# Swapping side chains in an antibody Fv against the bacterial UPF0349 protein AUC31_04210

Target, UPF0349 protein AUC31_04210: MNPIIEFCMSNLANGSEESFAKLEQDPNLDVLEYGCLSYCSQCAESLFALVNGEIVEADTPEELTKKIYEFIEENPLF

Starting antibody Fv: VH: EVTLKESGPALVKPTQTLTLTCTFSGFSLSTPLVGIGWIRQPPGKALEWLANIHSNDNKYYNPSLKNRLTISKDTSKNQVVLTMTNMDPVDTATYYCARIITFSFDVWGQGTMVTVSS VL: DIQMTQSPSSLSASVGDRVTITCLASEDIWFFLAWYQQKPGKAPKLLIYAADFLQSGVPSRFSGSGSGTDYTLTISSLQPEDFATYYCQQRYDYPWTFGGGTKVEIK

Structure prediction before any mutation:
Amino acid sequence: MNPIIEFCMSNLANGSEESFAKLEQDPNLDVLEYGCLSYCSQCAESLFALVNGEIVEADTPEELTKKIYEFIEENPLF
Amino acid sequence: EVTLKESGPALVKPTQTLTLTCTFSGFSLSTPLVGIGWIRQPPGKALEWLANIHSNDNKYYNPSLKNRLTISKDTSKNQVVLTMTNMDPVDTATYYCARIITFSFDVWGQGTMVTVSS
Amino acid sequence: DIQMTQSPSSLSASVGDRVTITCLASEDIWFFLAWYQQKPGKAPKLLIYAADFLQSGVPSRFSGSGSGTDYTLTISSLQPEDFATYYCQQRYDYPWTFGGGTKVEIK
Repeated sequence: MNPIIEFCMSNLANGSEESFAKLEQDPNLDVLEYGCLSYCSQCAESLFALVNGEIVEADTPEELTKKIYEFIEENPLF
Repeated sequence: EVTLKESGPALVKPTQTLTLTCTFSGFSLSTPLVGIGWIRQPPGKALEWLANIHSNDNKYYNPSLKNRLTISKDTSKNQVVLTMTNMDPVDTATYYCARIITFSFDVWGQGTMVTVSS
Repeated sequence: DIQMTQSPSSLSASVGDRVTITCLASEDIWFFLAWYQQKPGKAPKLLIYAADFLQSGVPSRFSGSGSGTDYTLTISSLQPEDFATYYCQQRYDYPWTFGGGTKVEIK
């Protein structure tokens, strides 16, 4: 139904927290956090989240947020 | 083929309550990521956002209107209703409803002019 | 509340001119900005969303750019149908707010 955006706690600590906080304000998104998403190499190299199970990466929280919305628009659930 | 149309009175007296209905087709408010917003434009002036309602029934109101606004939806009728209390001549404007997709108001109704005078 | 300041408030241009309209936000809005075109007596029409994405069906002579607080709409070669009023709008935070508009007129 709503797109599911998943963050890992390690990546939040590395800098994705602002993206998480901004996306959490959007009522059309289900934003979740987990202790580990099994993407340890991405966590060390970039900010990331999973959008409906697909990885999205960026260098800043602003860029990550924009790429997440771009991904959602390009990959509609319907 | 997405369309929206505003309906309601063209003339309202001061202190009365305005009720506007947005009837839409070509999409459903049961679809995720979709919403309806209301925007007004006084003659010759800029656009002012009023309220949003989303498919998950989340509602947002412009705080400058101090709880004068109520927005609701009837998904089975493809309608959204905006109620605005205690109308004043400064509220004279064209009122639009528009579809909200994740980033913006992507399709607008034609607008309905509402004049508030005694 | 996030204030959106558009400049100029009006301009005169000829067909074929490059036109640039700016929108300044009172705080960082990241990329949560849209541009609308409105012709007299008509509803606004979405041109650009997310600062730089062109809406389907909008001619490629329209483009958006910017980040942070400074945003720009560019019309690369003005056409007769482009004489209109243009509005920016932020959706970074509630209340959603519009700029004051820029009227583009024939010179």

The site has a helical part and a loop part. The light chain starts mainly against the helices, around target K22, E62, T65 and K66. Heavy CDR-H1 and CDR-H2 meet the loops at target P3, P27 and N28, while CDR-H3 rests on target Y69.

Residues marked heavy or light belong to the binder, and numbering runs sequentially along each chain. All structures and outcomes here are computed predictions, untested by experiment.

## 1. Heavy I101R

Q: Is the heavy I101R mutant predicted to bind more tightly than the starting design?

A: Yes, it is. Neither isoleucine nor arginine holds a steady target contact at this CDR-H3 position, so direct contacts do not explain the gain. Elsewhere, heavy L33 picks up target I72 and heavy N56 hydrogen bonds to target N28, while heavy H54 leaves target P27 and light Y49 loses its hydrogen bond to target E73. The swap is kept.

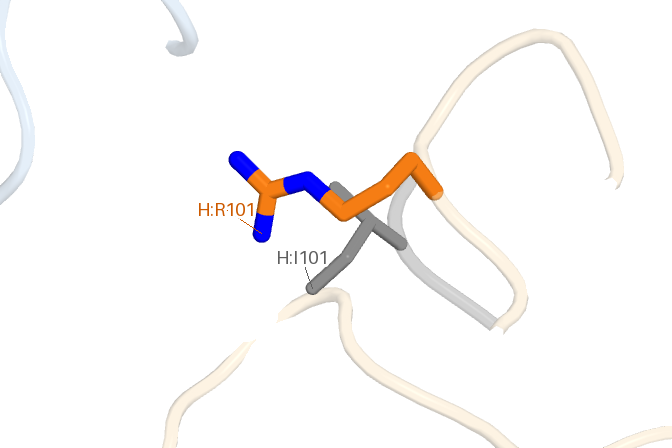
Heavy I101R, with the old side chain gray and the new one orange; target residues, blue in close-ups, are too distant to appear here. Each close-up shows one of several predicted models, with close polar atoms joined by dashes; the text counts only contacts that most of the models share.

## 2. Light Y92E

Q: Should light Y92E count as a predicted gain of binding over the best design so far?

A: No, it is neutral. In CDR-L3, the tyrosine lies against target K22 and hydrogen bonds to it through the backbone. Glutamate replaces these contacts with a salt bridge to the same lysine, apparently an even trade. Tyrosine stays.

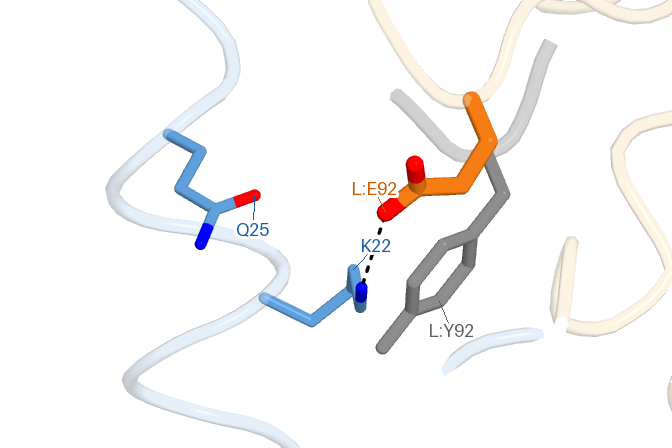
Light Y92E beside target K22 and Q25.

## 3. Light W30H

Q: Is light W30H a gain, a loss or neutral for modelled binding?

A: A large loss. This CDR-L1 tryptophan spreads across target E18, K22, P61, E62 and T65, and hydrogen bonds to E62. With histidine, the complex has no reliable predicted arrangement. The smaller, more polar ring probably cannot cover the same helical surface, and the swap is dropped.

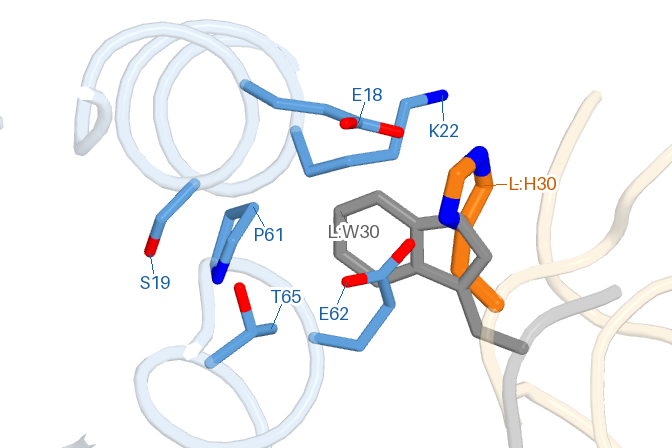
Light W30H among target E18, S19, K22, P61, E62 and T65.

## 4. Heavy L33F and light W30L

Q: Which way does predicted affinity move with heavy L33F and light W30L together?

A: Sharply downward. Heavy L33 in CDR-H1 had nestled against target N28, L29 and I72, and light W30 had covered its broad helical patch. The mutant cannot be placed on the target with confidence. Losing the tryptophan is a plausible cause, given the histidine result, but the bulkier phenylalanine may also contribute. Neither swap is kept.

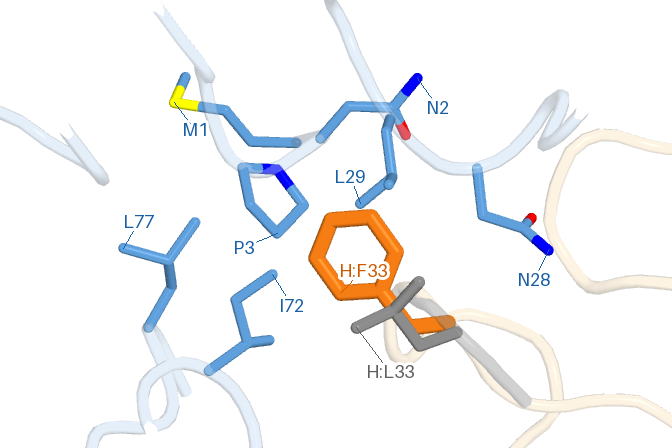
Heavy L33F, laid onto the earlier design's pose, near target P3, N28, L29 and I72.

## 5. Light F31D

Q: Is light F31D expected to make a better, worse or equivalent binder?

A: A far worse one. The CDR-L1 phenylalanine rests on target E62, T65 and K66, and no dependable pose emerges with aspartate. The likely costs are the missing ring surface and a negative charge brought near target E62. Phenylalanine stays.

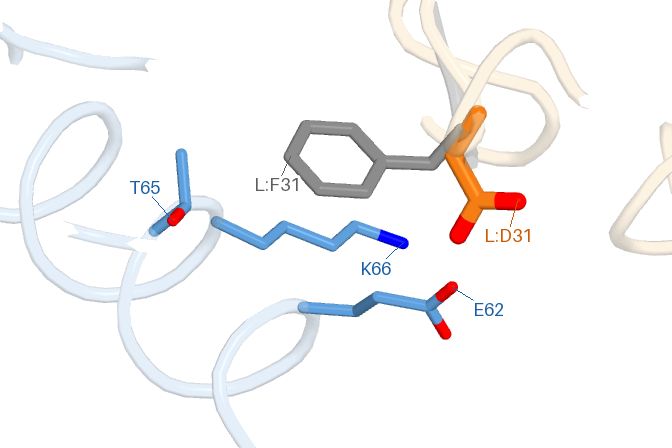
Light F31D, laid onto the earlier design's pose, with target E62, T65 and K66.

## 6. Heavy H54D

Q: True or false: heavy H54D is predicted to outperform the best design so far?

A: True. Both histidine and aspartate hydrogen bond to target N28 from CDR-H2, but the carboxylate may be the better partner for that amide. Other contacts also appear: heavy N56 hydrogen bonds to target N2, heavy T102 makes a backbone hydrogen bond with target E73, and light W30 reaches target S19. The swap is carried forward with heavy I101R.

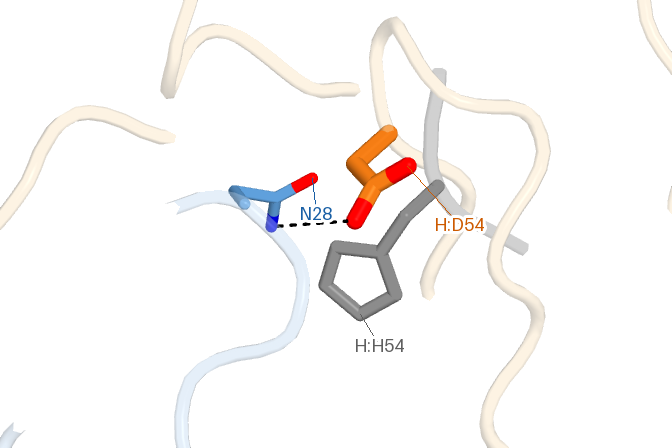
Heavy H54D beside target N28.

## 7. Heavy N58G

Q: Is the heavy N58G mutant modelled to bind more tightly than the best design so far?

A: No, predicted binding is weaker. The CDR-H2 asparagine sits against target P27 and hydrogen bonds to target N28. Glycine, with no side chain, keeps neither contact, and light F32 also comes away from target T65. This suggests that the position needs a side chain able to reach the target loop. The swap is discarded.

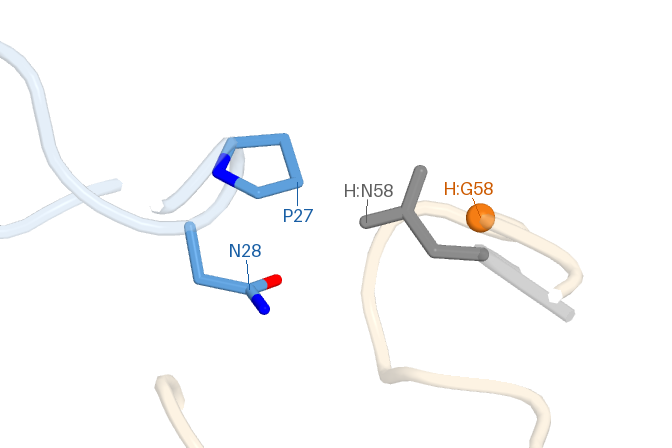
Heavy N58G with target P27 and N28.

## 8. Heavy R101K

Q: Should heavy R101K be considered a gain-of-binding mutant?

A: No, predicted binding is about the same. In the best design so far, the arginine now forms a salt bridge with target E73. Lysine only grazes that glutamate, and neighbouring heavy T102 loses its hydrogen bonds and packing there. The contacts do not explain the tie, though keeping a positive charge nearby may be enough. Arginine stays.

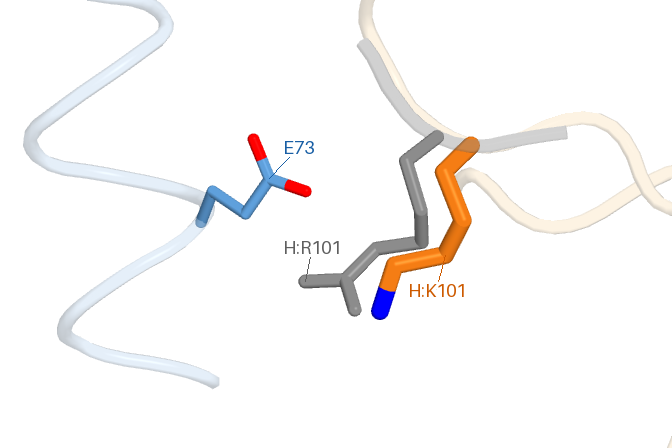
Heavy R101K beside target E73.

## 9. Light Y92L

Q: Which label fits the computed binding of light Y92L: gain, loss or neutral?

A: Loss. Leucine still touches target K22, but the backbone hydrogen bond disappears, as does the contact between light F32 and that lysine. Glutamate also gave up the hydrogen bond but supplied a salt bridge, whereas leucine seems to offer nothing in return. The swap is dropped.

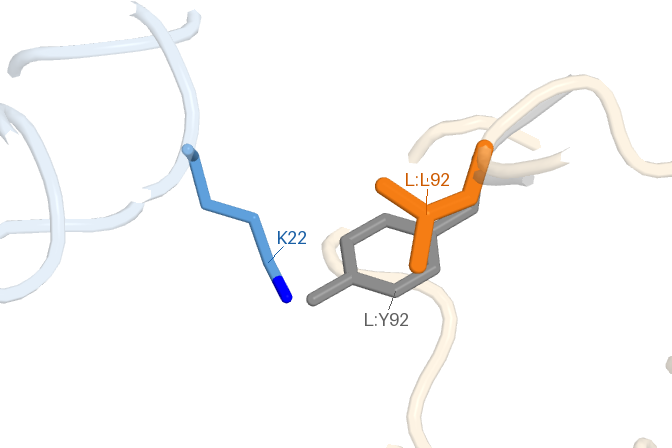
Light Y92L beside target K22.

## 10. Light F53D

Q: In which direction does expected affinity move with light F53D?

A: Upward. The CDR-L2 phenylalanine had leaned on target K66 and E70. Aspartate gives up that packing and puts a like charge near target E70, while light A50 loses its backbone hydrogen bond with target K66. Light F31 does gain contact with target E63, but these changes do not readily explain the improvement. The swap is kept.

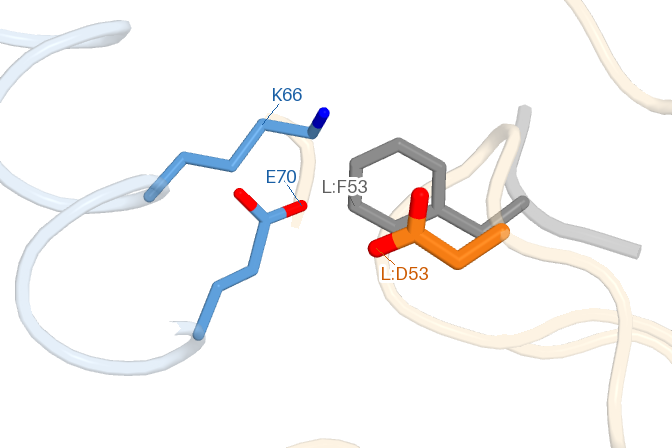
Light F53D with target K66 and E70.

## 11. Heavy P32V and light R91S

Q: Do heavy P32V and light R91S make a better, worse or equivalent predicted binder?

A: A better one. Valine in CDR-H1 rests on target P3, as proline did. In CDR-L3, the arginine only brushed target Y69, and serine has no steady contact.

More changes elsewhere. Light F31 settles on target T65, light A50 regains its backbone hydrogen bond with target K66, and light D53 forms a salt bridge to that lysine. Heavy L33, R101 and T102 lose packing against target L29, E73 and Y69, respectively. The light chain may be seating better on the helices, but neither swap can be credited alone. Both are carried forward.

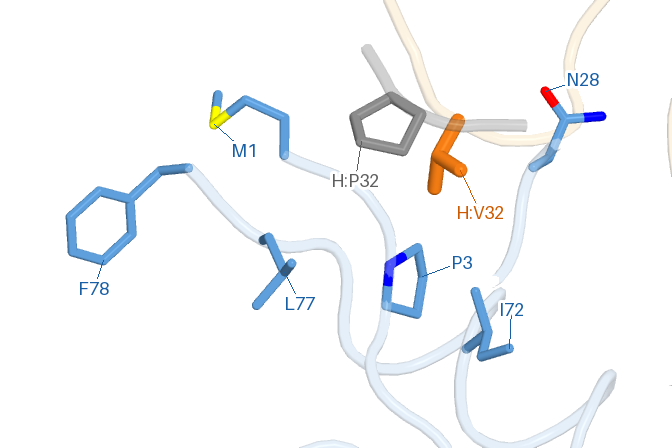
Heavy P32V amid target M1, P3, N28, I72, L77 and F78.

## 12. Heavy T102S and light Y92F

Q: True or false: heavy T102S with light Y92F would outperform the best design so far?

A: False, the two designs are predicted to tie. In CDR-H3, serine hydrogen bonds to target E73, which threonine was hardly touching. Phenylalanine keeps the tyrosine's packing and backbone hydrogen bond with target K22. The tyrosine hydroxyl therefore looks dispensable, although the swaps could be offsetting each other. Neither is kept.

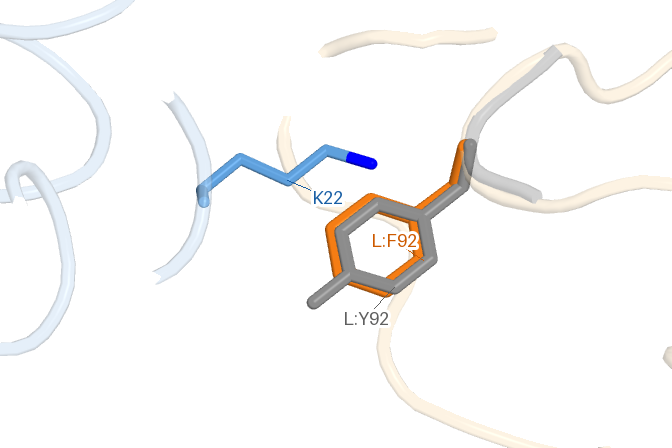
Light Y92F beside target K22.

## 13. Heavy Y60R

Q: Is the heavy Y60R mutant expected to bind more tightly than the best design so far?

A: No, modelled binding is essentially unchanged. Tyrosine and arginine both make only glancing contact with target P27. This CDR-H2 position appears too peripheral for the added charge to matter, and tyrosine stays.

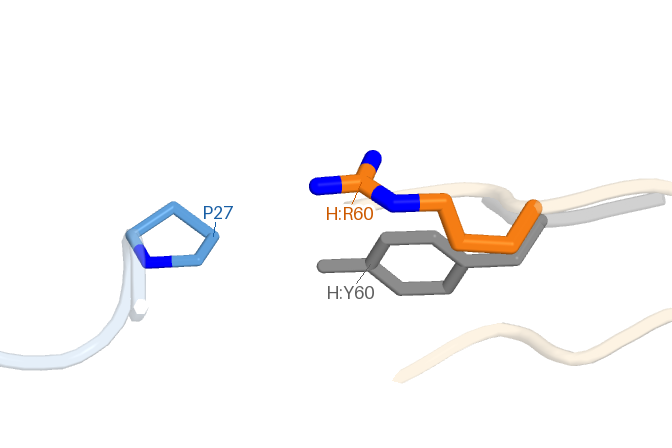
Heavy Y60R near target P27.

## 14. Heavy D54A

Q: Does heavy D54A qualify as a gain-of-binding mutant?

A: No, it is predicted to lose binding. Alanine's methyl group cannot replace the aspartate's hydrogen bond to target N28. Heavy N56 also loses its bond to target N2, and heavy N58 its bond to target N28. The aspartate seems to support a wider polar network in CDR-H2, and it is retained.

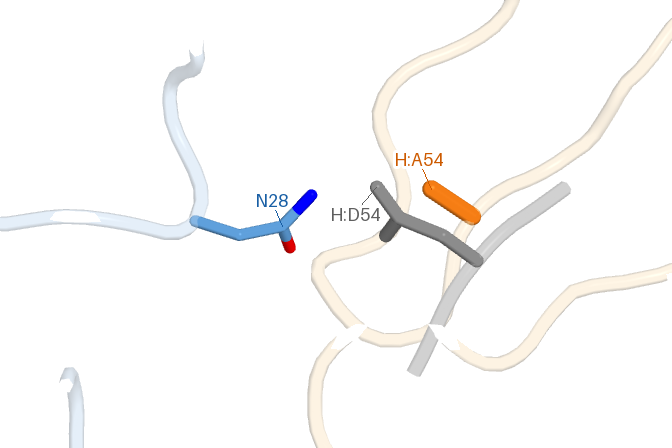
Heavy D54A beside target N28.

## 15. Light W30Q and light D93N

Q: Is light W30Q with light D93N a gain, a loss or neutral for predicted binding?

A: A large loss. Glutamine hydrogen bonds to target E18 and touches target E62, but lacks the tryptophan's packing against target E18, K22 and T65. In CDR-L3, asparagine skims target K22 and Q25, where aspartate had no steady contact. Light F32 gains contact with target T65. The swaps are not tested separately, but the missing indole ring is the likelier cause, in line with the other light W30 mutants. Both are dropped.

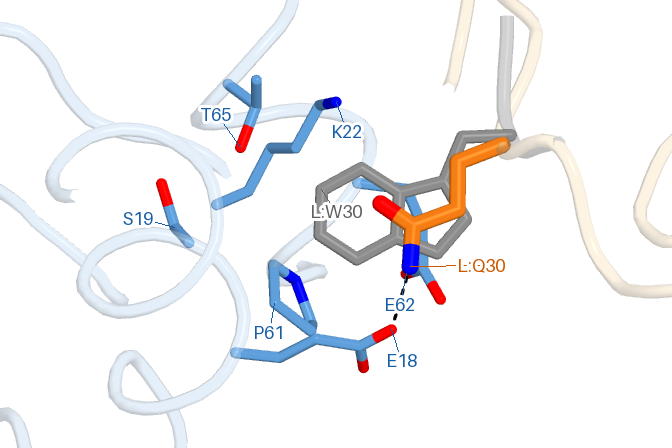
Light W30Q among target E18, S19, K22, P61, E62 and T65.

## 16. Heavy N58Y

Q: Where does computed affinity go with heavy N58Y?

A: It stays about level. Tyrosine loses the asparagine's hydrogen bond to target N28 but lies against both target P27 and N28. Ring packing apparently makes up for the polar contact, something glycine could not do. Asparagine stays.

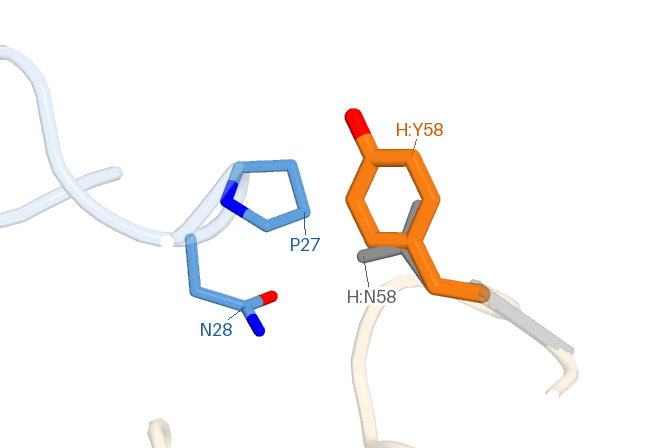
Heavy N58Y with target P27 and N28.

## 17. Light D52K

Q: Does light D52K model as a better, worse or equivalent binder?

A: Equivalent. Reversing this CDR-L2 charge removes a salt bridge to target K66, and the new lysine finds no steady partner. Light A50 also loses its backbone hydrogen bond with target K66. These losses leave the tie unexplained, though neighbouring light D53 may be partner enough for the target lysine. The swap is not kept.

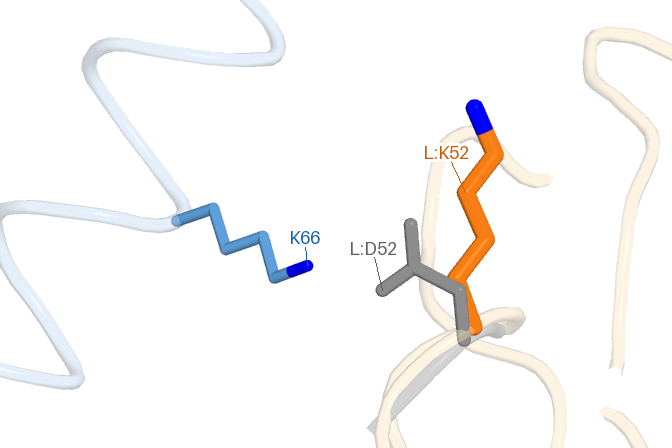
Light D52K beside target K66.

## 18. Light Y92D

Q: True or false: light Y92D would beat the best design so far in predicted binding?

A: False, the two would tie. Like glutamate, aspartate trades the tyrosine's packing and backbone hydrogen bond for a salt bridge with target K22. Heavy T102 gains a backbone hydrogen bond with target E73 and light W30 reaches target P61, with no clear net benefit. Tyrosine stays.

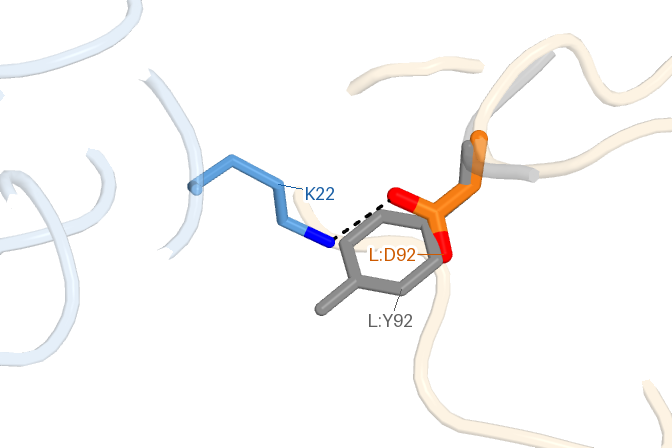
Light Y92D beside target K22.

## The best design and what the target wants

The best design overall carries heavy P32V, H54D and I101R with light F53D and R91S. It is predicted to bind far better than the starting design.

Its sequence: VH: EVTLKESGPALVKPTQTLTLTCTFSGFSLSTVLVGIGWIRQPPGKALEWLANIDSNDNKYYNPSLKNRLTISKDTSKNQVVLTMTNMDPVDTATYYCARIRTFSFDVWGQGTMVTVSS VL: DIQMTQSPSSLSASVGDRVTITCLASEDIWFFLAWYQQKPGKAPKLLIYAADDLQSGVPSRFSGSGSGTDYTLTISSLQPEDFATYYCQQSYDYPWTFGGGTKVEIK

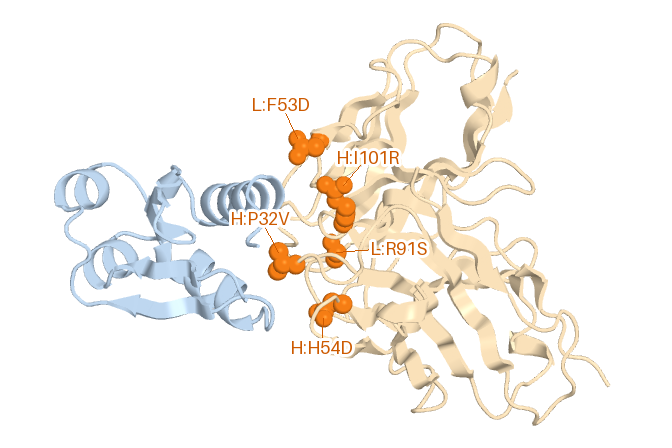
The whole final complex, with the target pale blue, the binder pale orange and the side chains that differ from the start shown as orange spheres.

On the helices, the predictions favor large aromatic side chains in CDR-L1: light W30 across target E18, K22, E62 and T65, and light F31 on target T65 and K66. Nearby, they prefer aspartate to phenylalanine at light 53, which ends up paired with target K66, while the acid at light 52 is replaceable. At light 92, target K22 appears to accept either an aromatic ring or an acid.

At the loops, they favor aspartate at heavy 54, hydrogen bonding to target N28 alongside heavy N56 and N58. Heavy 58 does about equally well with asparagine or tyrosine, both of which reach target P27 and N28. Near target E73, heavy 101 is best served by a positive side chain, arginine or lysine. Heavy V32 and light S91 are favored as a pair.

The predictions argue most strongly against shrinking light W30 or putting aspartate at light 31. They also disfavor leucine at light 92, alanine at heavy 54 and glycine at heavy 58.